Nanobody designs against a polysaccharide biosynthesis domain-containing protein

The target is a polysaccharide biosynthesis domain-containing protein, possibly a single domain of it.

Target sequence: MDPKFLKLTKLDEKIYSTFRETFKELDIKLLKPDDLKSDEAKETWRPFCNQFEGLIEDFNYGTLLRLDCEKDYTEENTIFATRVQFFAVEIARNREGYNNTVFMSKSSKS

Starting nanobody, numbered sequentially: QVQLVESGGGLVQAGGSLRLSCAASGSISSAIMVGWYRQAPGKQRELVAAIGRGGFPKYADSVKGRFTLSRDNAKNTVYLQMNSLKPEDTAVYYCNVYRGGFYWGQGTQVTVSS

All structures and binding effects described here come from computation rather than measurement.

Design 1. Variant F102→N shows a predicted loss in affinity against the starting nanobody. In the binder's CDR3 loop, F102 rests against target R83 and F87. The smaller, polar asparagine may fail to replace that packing here, but the variant cannot be placed reliably on the target.

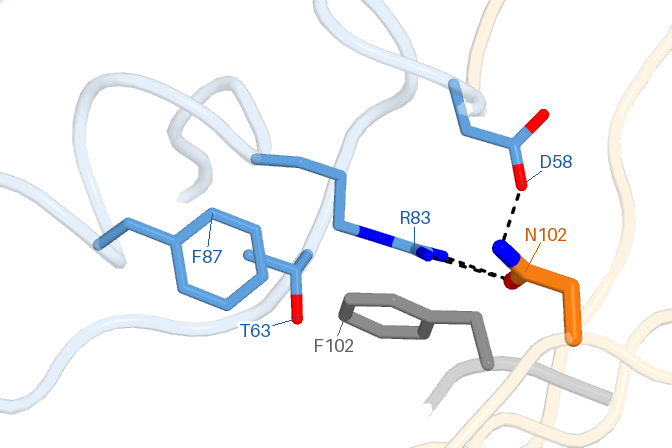
F102→N with target D58, T63, R83 and F87, showing the old side chain in gray, the new one in orange and target residues in blue. Here and below, any dashes link polar atoms that lie close in one sampled model; the description keeps to bonds found in a majority of the models.

Design 2. As a result of I32→D and F102→N, predicted affinity is lost. I32, in CDR1, only grazes target Y73, and aspartate introduces a charge there while the ring at 102 is again removed. The binding geometry is uncertain, and the aspartate's own effect is unknown.

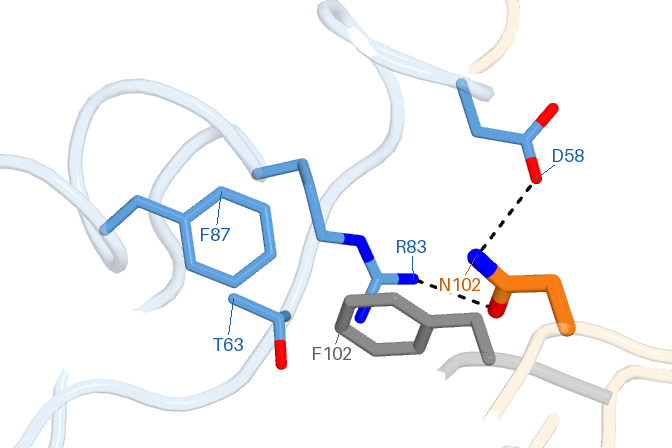
F102→N with target D58, T63, R83 and F87.

Design 3. The I32→Y variant is predicted to bind less strongly than the running best, still the starting nanobody. A bulky ring may be hard to fit where isoleucine brushes target Y73, although no dependable model of the complex confirms this.

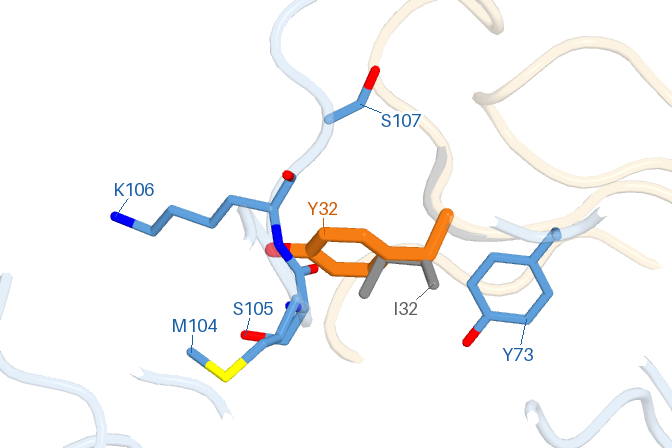
I32→Y, overlaid on the earlier design's pose, with target Y73 and M104 to S107.

Design 4. The predicted binding change for S27→Q with I51→L is negligible, and neither edit is kept. CDR1 position 27 makes no stable contact either way, while CDR2 position 51 loses a marginal one with target L64. Elsewhere, binder R53 gains a salt bridge to target D72 but approaches the like charge of target K106, and binder W104 loses its hydrogen bond to target D58. Such shifts may cancel out.

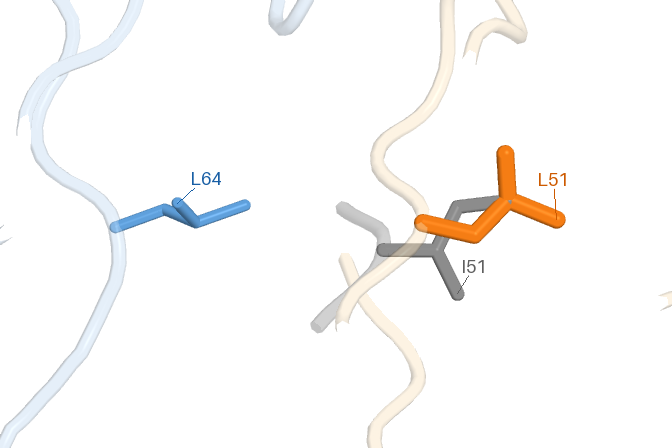
I51→L with target L64.

Design 5. Variant S30→G with Y98→L shows a computed loss in affinity. S30, in CDR1, has no lasting contact, whereas Y98, in CDR3, lies against target F86 and F87. Leucine may cover those rings poorly, or glycine may loosen its loop; the new contacts are too uncertain to tell.

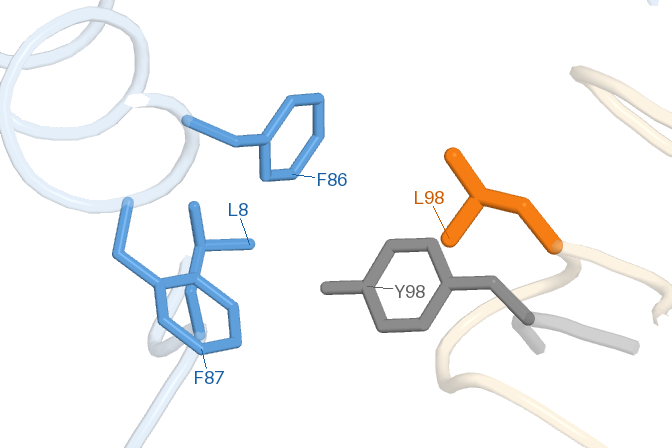
Y98→L with target L8, F86 and F87.

Design 6. With K58→L and Y98→W, predicted affinity falls. In CDR2, K58 lies along target L64, T78, I79 and F80 and hydrogen-bonds to the backbone of E75 and T78. A leucine side chain cannot make those bonds, and tryptophan may be too large beside target F86 and F87. Without a reliable pose, either edit could be responsible.

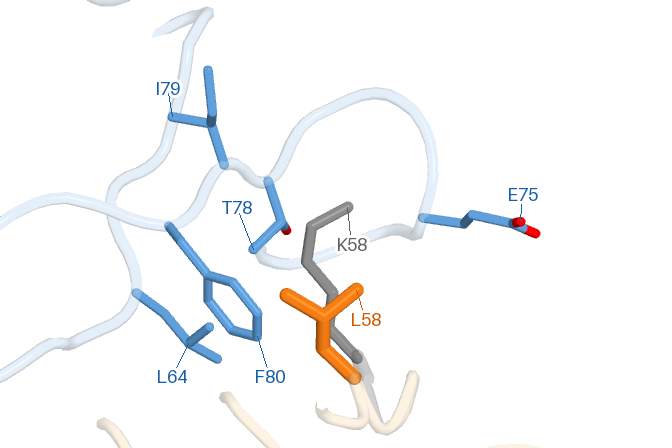
K58→L with target L64, E75, T78, I79 and F80.

Design 7. The variant carrying R53→K and Y98→F is predicted to bind more strongly and becomes the running best. In CDR2, R53 skims target D72, Y73, V102, F103 and K106, while lysine skims only the first two. F98, lacking the tyrosine hydroxyl, keeps its packing with target F86 but not F87. These contacts do not explain the gain, which belongs to the pair of edits.

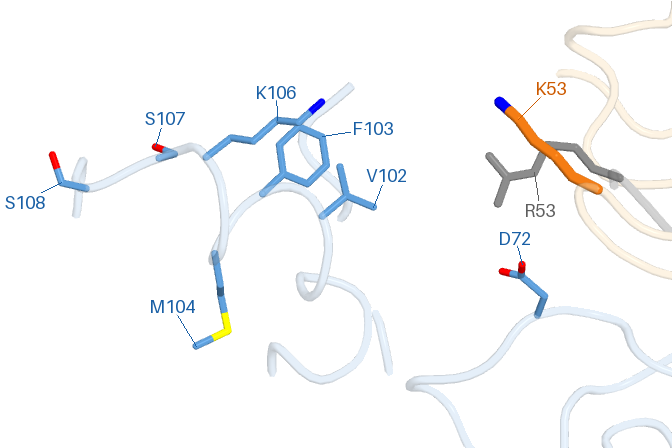
R53→K with target D72, V102, F103, M104 and K106.

Design 8. The predicted binding change for M33→Q is an increase, and the edit is carried forward. Methionine at this CDR1 position simply packs against target L64. Glutamine keeps that contact, reaches target Y73, and hydrogen-bonds to target T63 and the L64 backbone, so it probably helps by pairing polar groups at a similar length. Binder K53 also gains a backbone-to-backbone hydrogen bond with target Y73, although binder K58 loses its bonds to target E75 and T78.

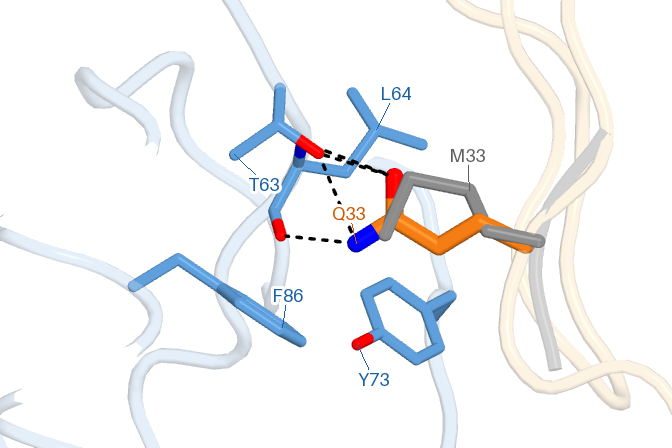
M33→Q with target T63, L64, Y73 and F86.

Design 9. Variant K53→R with F102→W shows a predicted loss in affinity. Position 53 trades its backbone bond with target Y73 for glancing contacts. Tryptophan retains the packing of F102 against target R83 and F87 but, despite its size, loses F86. Either loss could contribute.

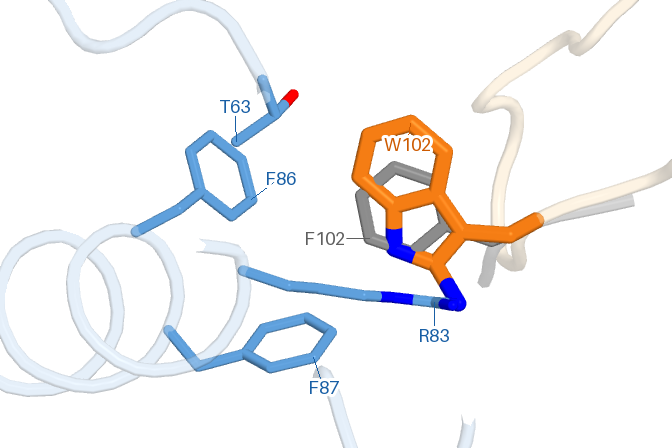
F102→W with target T63, R83, F86 and F87.

Design 10. As a result of I51→H and F98→Q, predicted affinity drops sharply. Both edits replace a hydrophobic side chain with a polar one, I51 lightly touching target L64 and F98 sitting against target F86. Glutamine probably suits that aromatic surface poorly, and histidine may disturb CDR2, but the model settles on no clear binding mode.

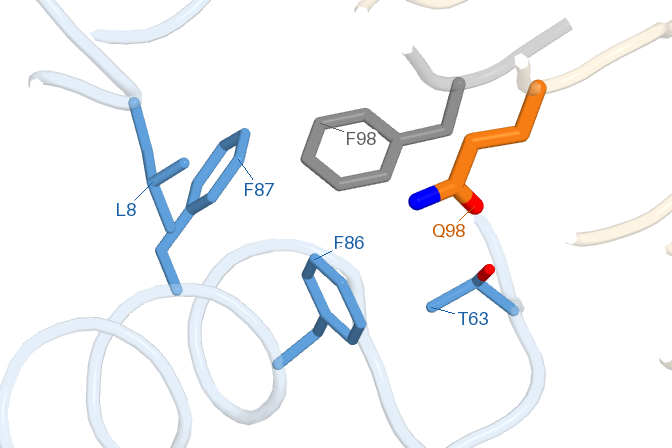
F98→Q with target L8, T63, F86 and F87.

Design 11. The variant carrying G100→Q and F102→N is predicted to bind more strongly, and both CDR3 edits enter the running best. Position 100 stays peripheral, brushing target L6 instead of K7. Position 102 exchanges packing against target R83, F86 and F87 for hydrogen bonds to D58 and R83, which suit an amide that can both donate and accept. Binder Y37 and K53 gain packing with target Y61 and K106, respectively. Since F102→N alone fares worse in design 1, its value seems to depend on Q100 or the edits adopted in between.

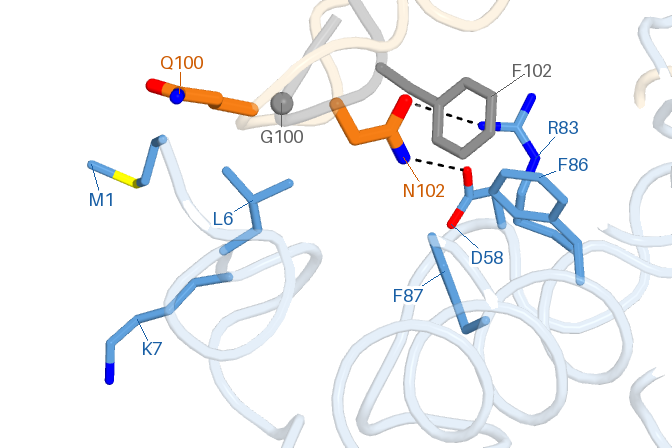
F102→N and G100→Q with target L6, K7, D58, R83, F86 and F87.

Design 12. The predicted binding change for F98→Y is a decrease. Tyrosine keeps the packing against target L8, F86 and F87 and even adds a hydrogen bond to the L8 backbone, while binder K53 loses its packing with target K106. The new bond may not repay the cost of stripping water from a hydroxyl in this hydrophobic patch.

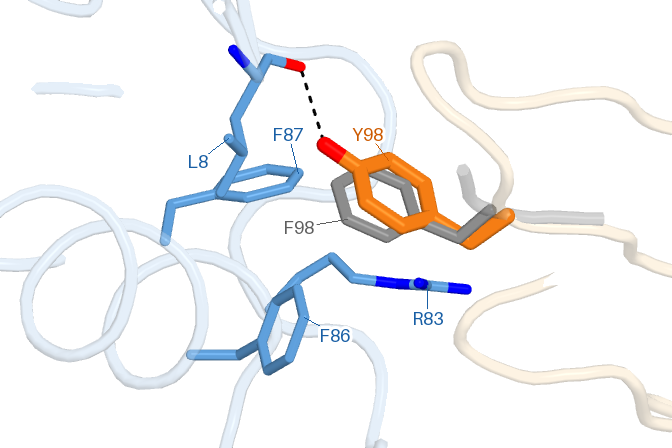
F98→Y with target L8, R83, F86 and F87.

Design 13. Variant Q33→M with K53→R shows a large predicted loss in affinity. Methionine touches target T63 and L64 but lacks glutamine's hydrogen bonds to them. R53 leans on target Y73 rather than K106, and the backbone bond to Y73 passes to binder G54. Design 8 suggests that losing glutamine matters, although arginine may add to the cost.

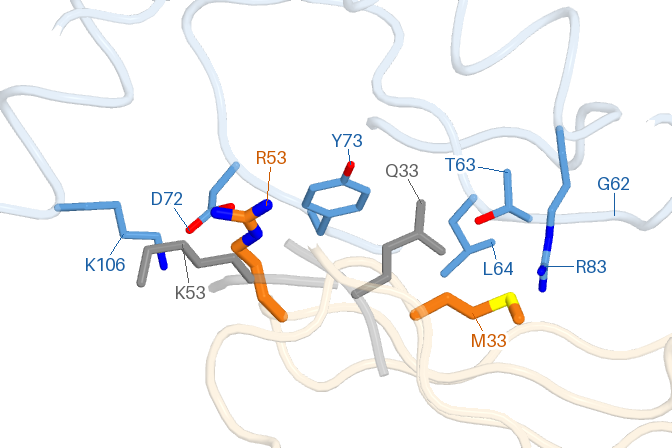
Q33→M and K53→R with target T63, L64, D72, Y73 and K106.

Design 14. With I32→L and F98→Y, computed affinity is lost. I32 now sits against target Y73 and F86, whereas leucine meets target V102 and F103. Y98 keeps only target F86 of the three packing partners of F98. Tyrosine is already unfavorable alone, so leucine's share is unclear.

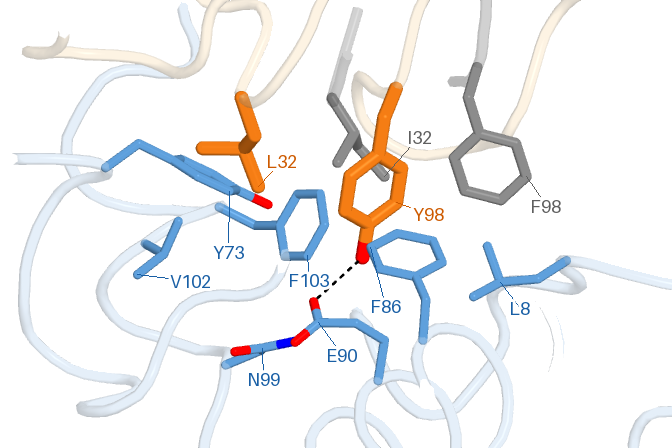
F98→Y and I32→L with target L8, Y73, F86, V102 and F103.

Design 15. The N102→I variant is expected to bind less strongly than the running best. Isoleucine packs against target R83 and F87 but cannot reproduce the hydrogen bonds to D58 and R83, and binder K53 loses its backbone bond to target Y73 and its packing with K106. In this background, polar pairing at 102 appears more useful than hydrophobic contact.

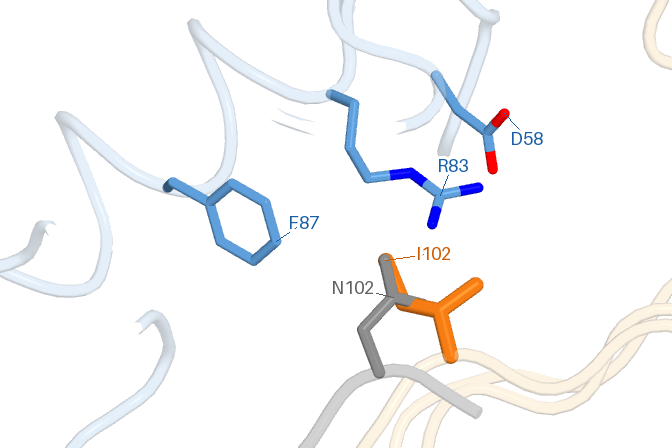
N102→I with target D58, R83 and F87.

Design 16. The predicted binding change for K53→R with F98→Y is a decrease. Arginine preserves lysine's contacts with target Y73 and K106 but brings its positive charge close to that of K106. Tyrosine bonds to the backbone of target L8 instead of packing against that residue. Repulsion may contribute, though tyrosine alone could account for the result.

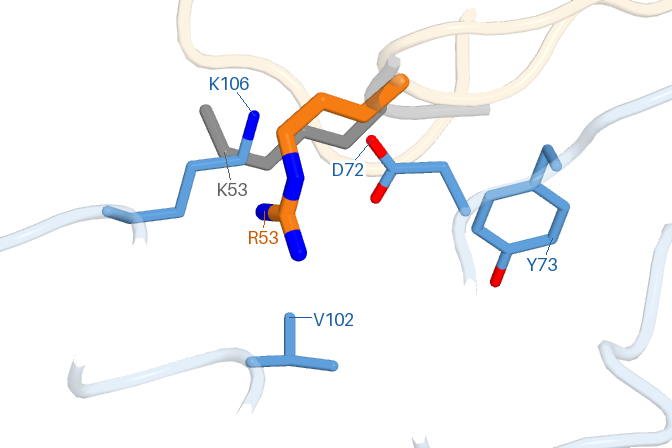
K53→R with target D72, Y73, V102 and K106.

Design 17. Variant G55→Y with Y59→L shows a steep loss in modelled affinity. In CDR2, G55 grazes target Y73 and T74; tyrosine adds packing with Y73, but the backbone bond from binder K53 to that residue disappears. Position 59 remains in faint contact with target F80. A side chain at 55 may distort the loop, although the edits are not separated here.

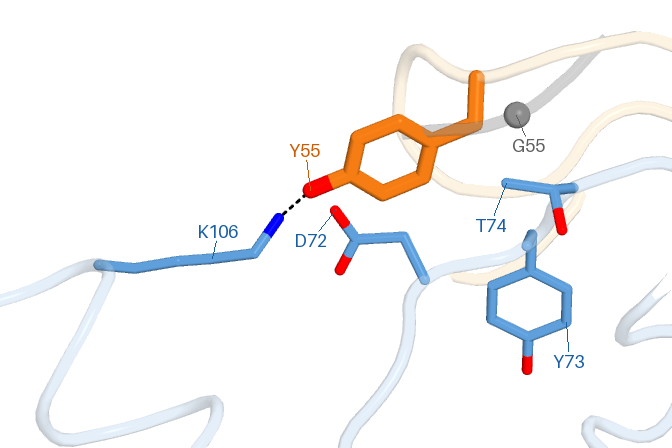
G55→Y with target D72, Y73, T74 and K106.

Design 18. As a result of G54→E and N102→Y, predicted affinity falls heavily. G54, in CDR2, lies near target D72, which could repel glutamate, and tyrosine replaces the compact amide bonded to target D58 and R83. Both explanations are tentative because the variant has no trustworthy pose.

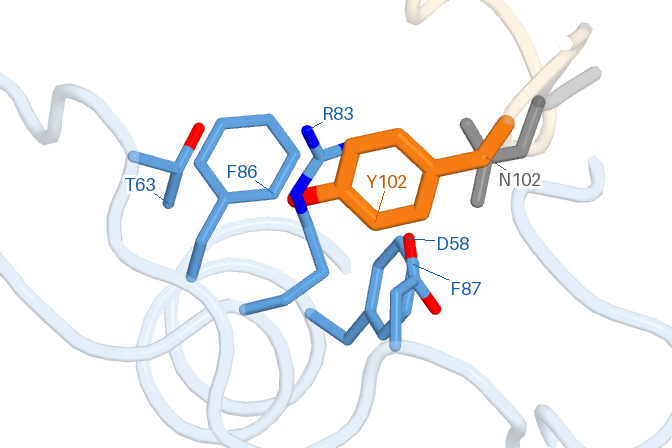
N102→Y, overlaid on the earlier design's pose, with target D58, T63, R83, F86 and F87.

Design 19. The G55→L variant is predicted to bind far less strongly than the running best. Where glycine skirts target Y73 and T74, leucine finds no stable contact, and binder K53 again loses its backbone bond to Y73. This single edit suggests that the loop needs backbone angles most accessible to glycine.

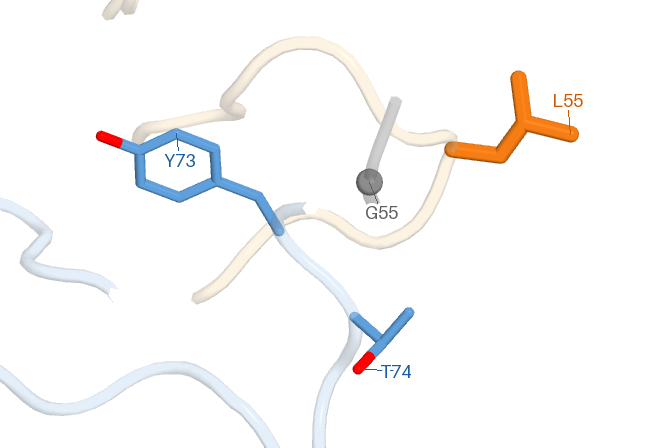
G55→L with target Y73 and T74.

Design 11 is the best overall, combining M33→Q, R53→K, Y98→F, G100→Q and F102→N. It is predicted to bind far better than the starting nanobody, with moderate confidence in the modelled interface.

Final sequence: QVQLVESGGGLVQAGGSLRLSCAASGSISSAIQVGWYRQAPGKQRELVAAIGKGGFPKYADSVKGRFTLSRDNAKNTVYLQMNSLKPEDTAVYYCNVFRQGNYWGQGTQVTVSS

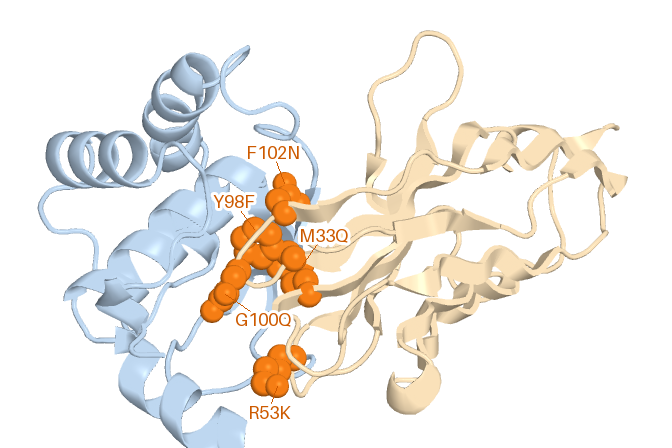
The final complex, with the target in pale blue, the binder in pale orange and side chains that differ from the start as orange spheres.

The predictions favor a binder that combines hydrophobic packing with well-placed amides. Position 33 prefers glutamine, which bonds to target T63 and the L64 backbone, and position 98 prefers phenylalanine against target L8, F86 and F87. Asparagine at 102 pairs with target D58 and R83, but appears in an improved design only alongside Q100 and the other retained edits. In CDR2, the favored arrangement has glycine at 55 and lysine at 53, whose backbone bonds to target Y73.

Unchanged binder residues supply the rest of the modelled interface, though most are never varied. I32 meets target Y73 and F86; Y37, R45 and W104 surround target Y61; L47, A50 and K58 together cover target L64 and F80; and Y37 and N96 bond to target R83.

The predictions argue against a bulky residue at 55, tyrosine at 32 or 98, methionine at 33, and isoleucine at 102. Arginine at 53 also accompanies poorer results, though always with another edit. An added contact is no guarantee of better predicted binding, particularly when binder K53 loses its hold on target Y73 or K106.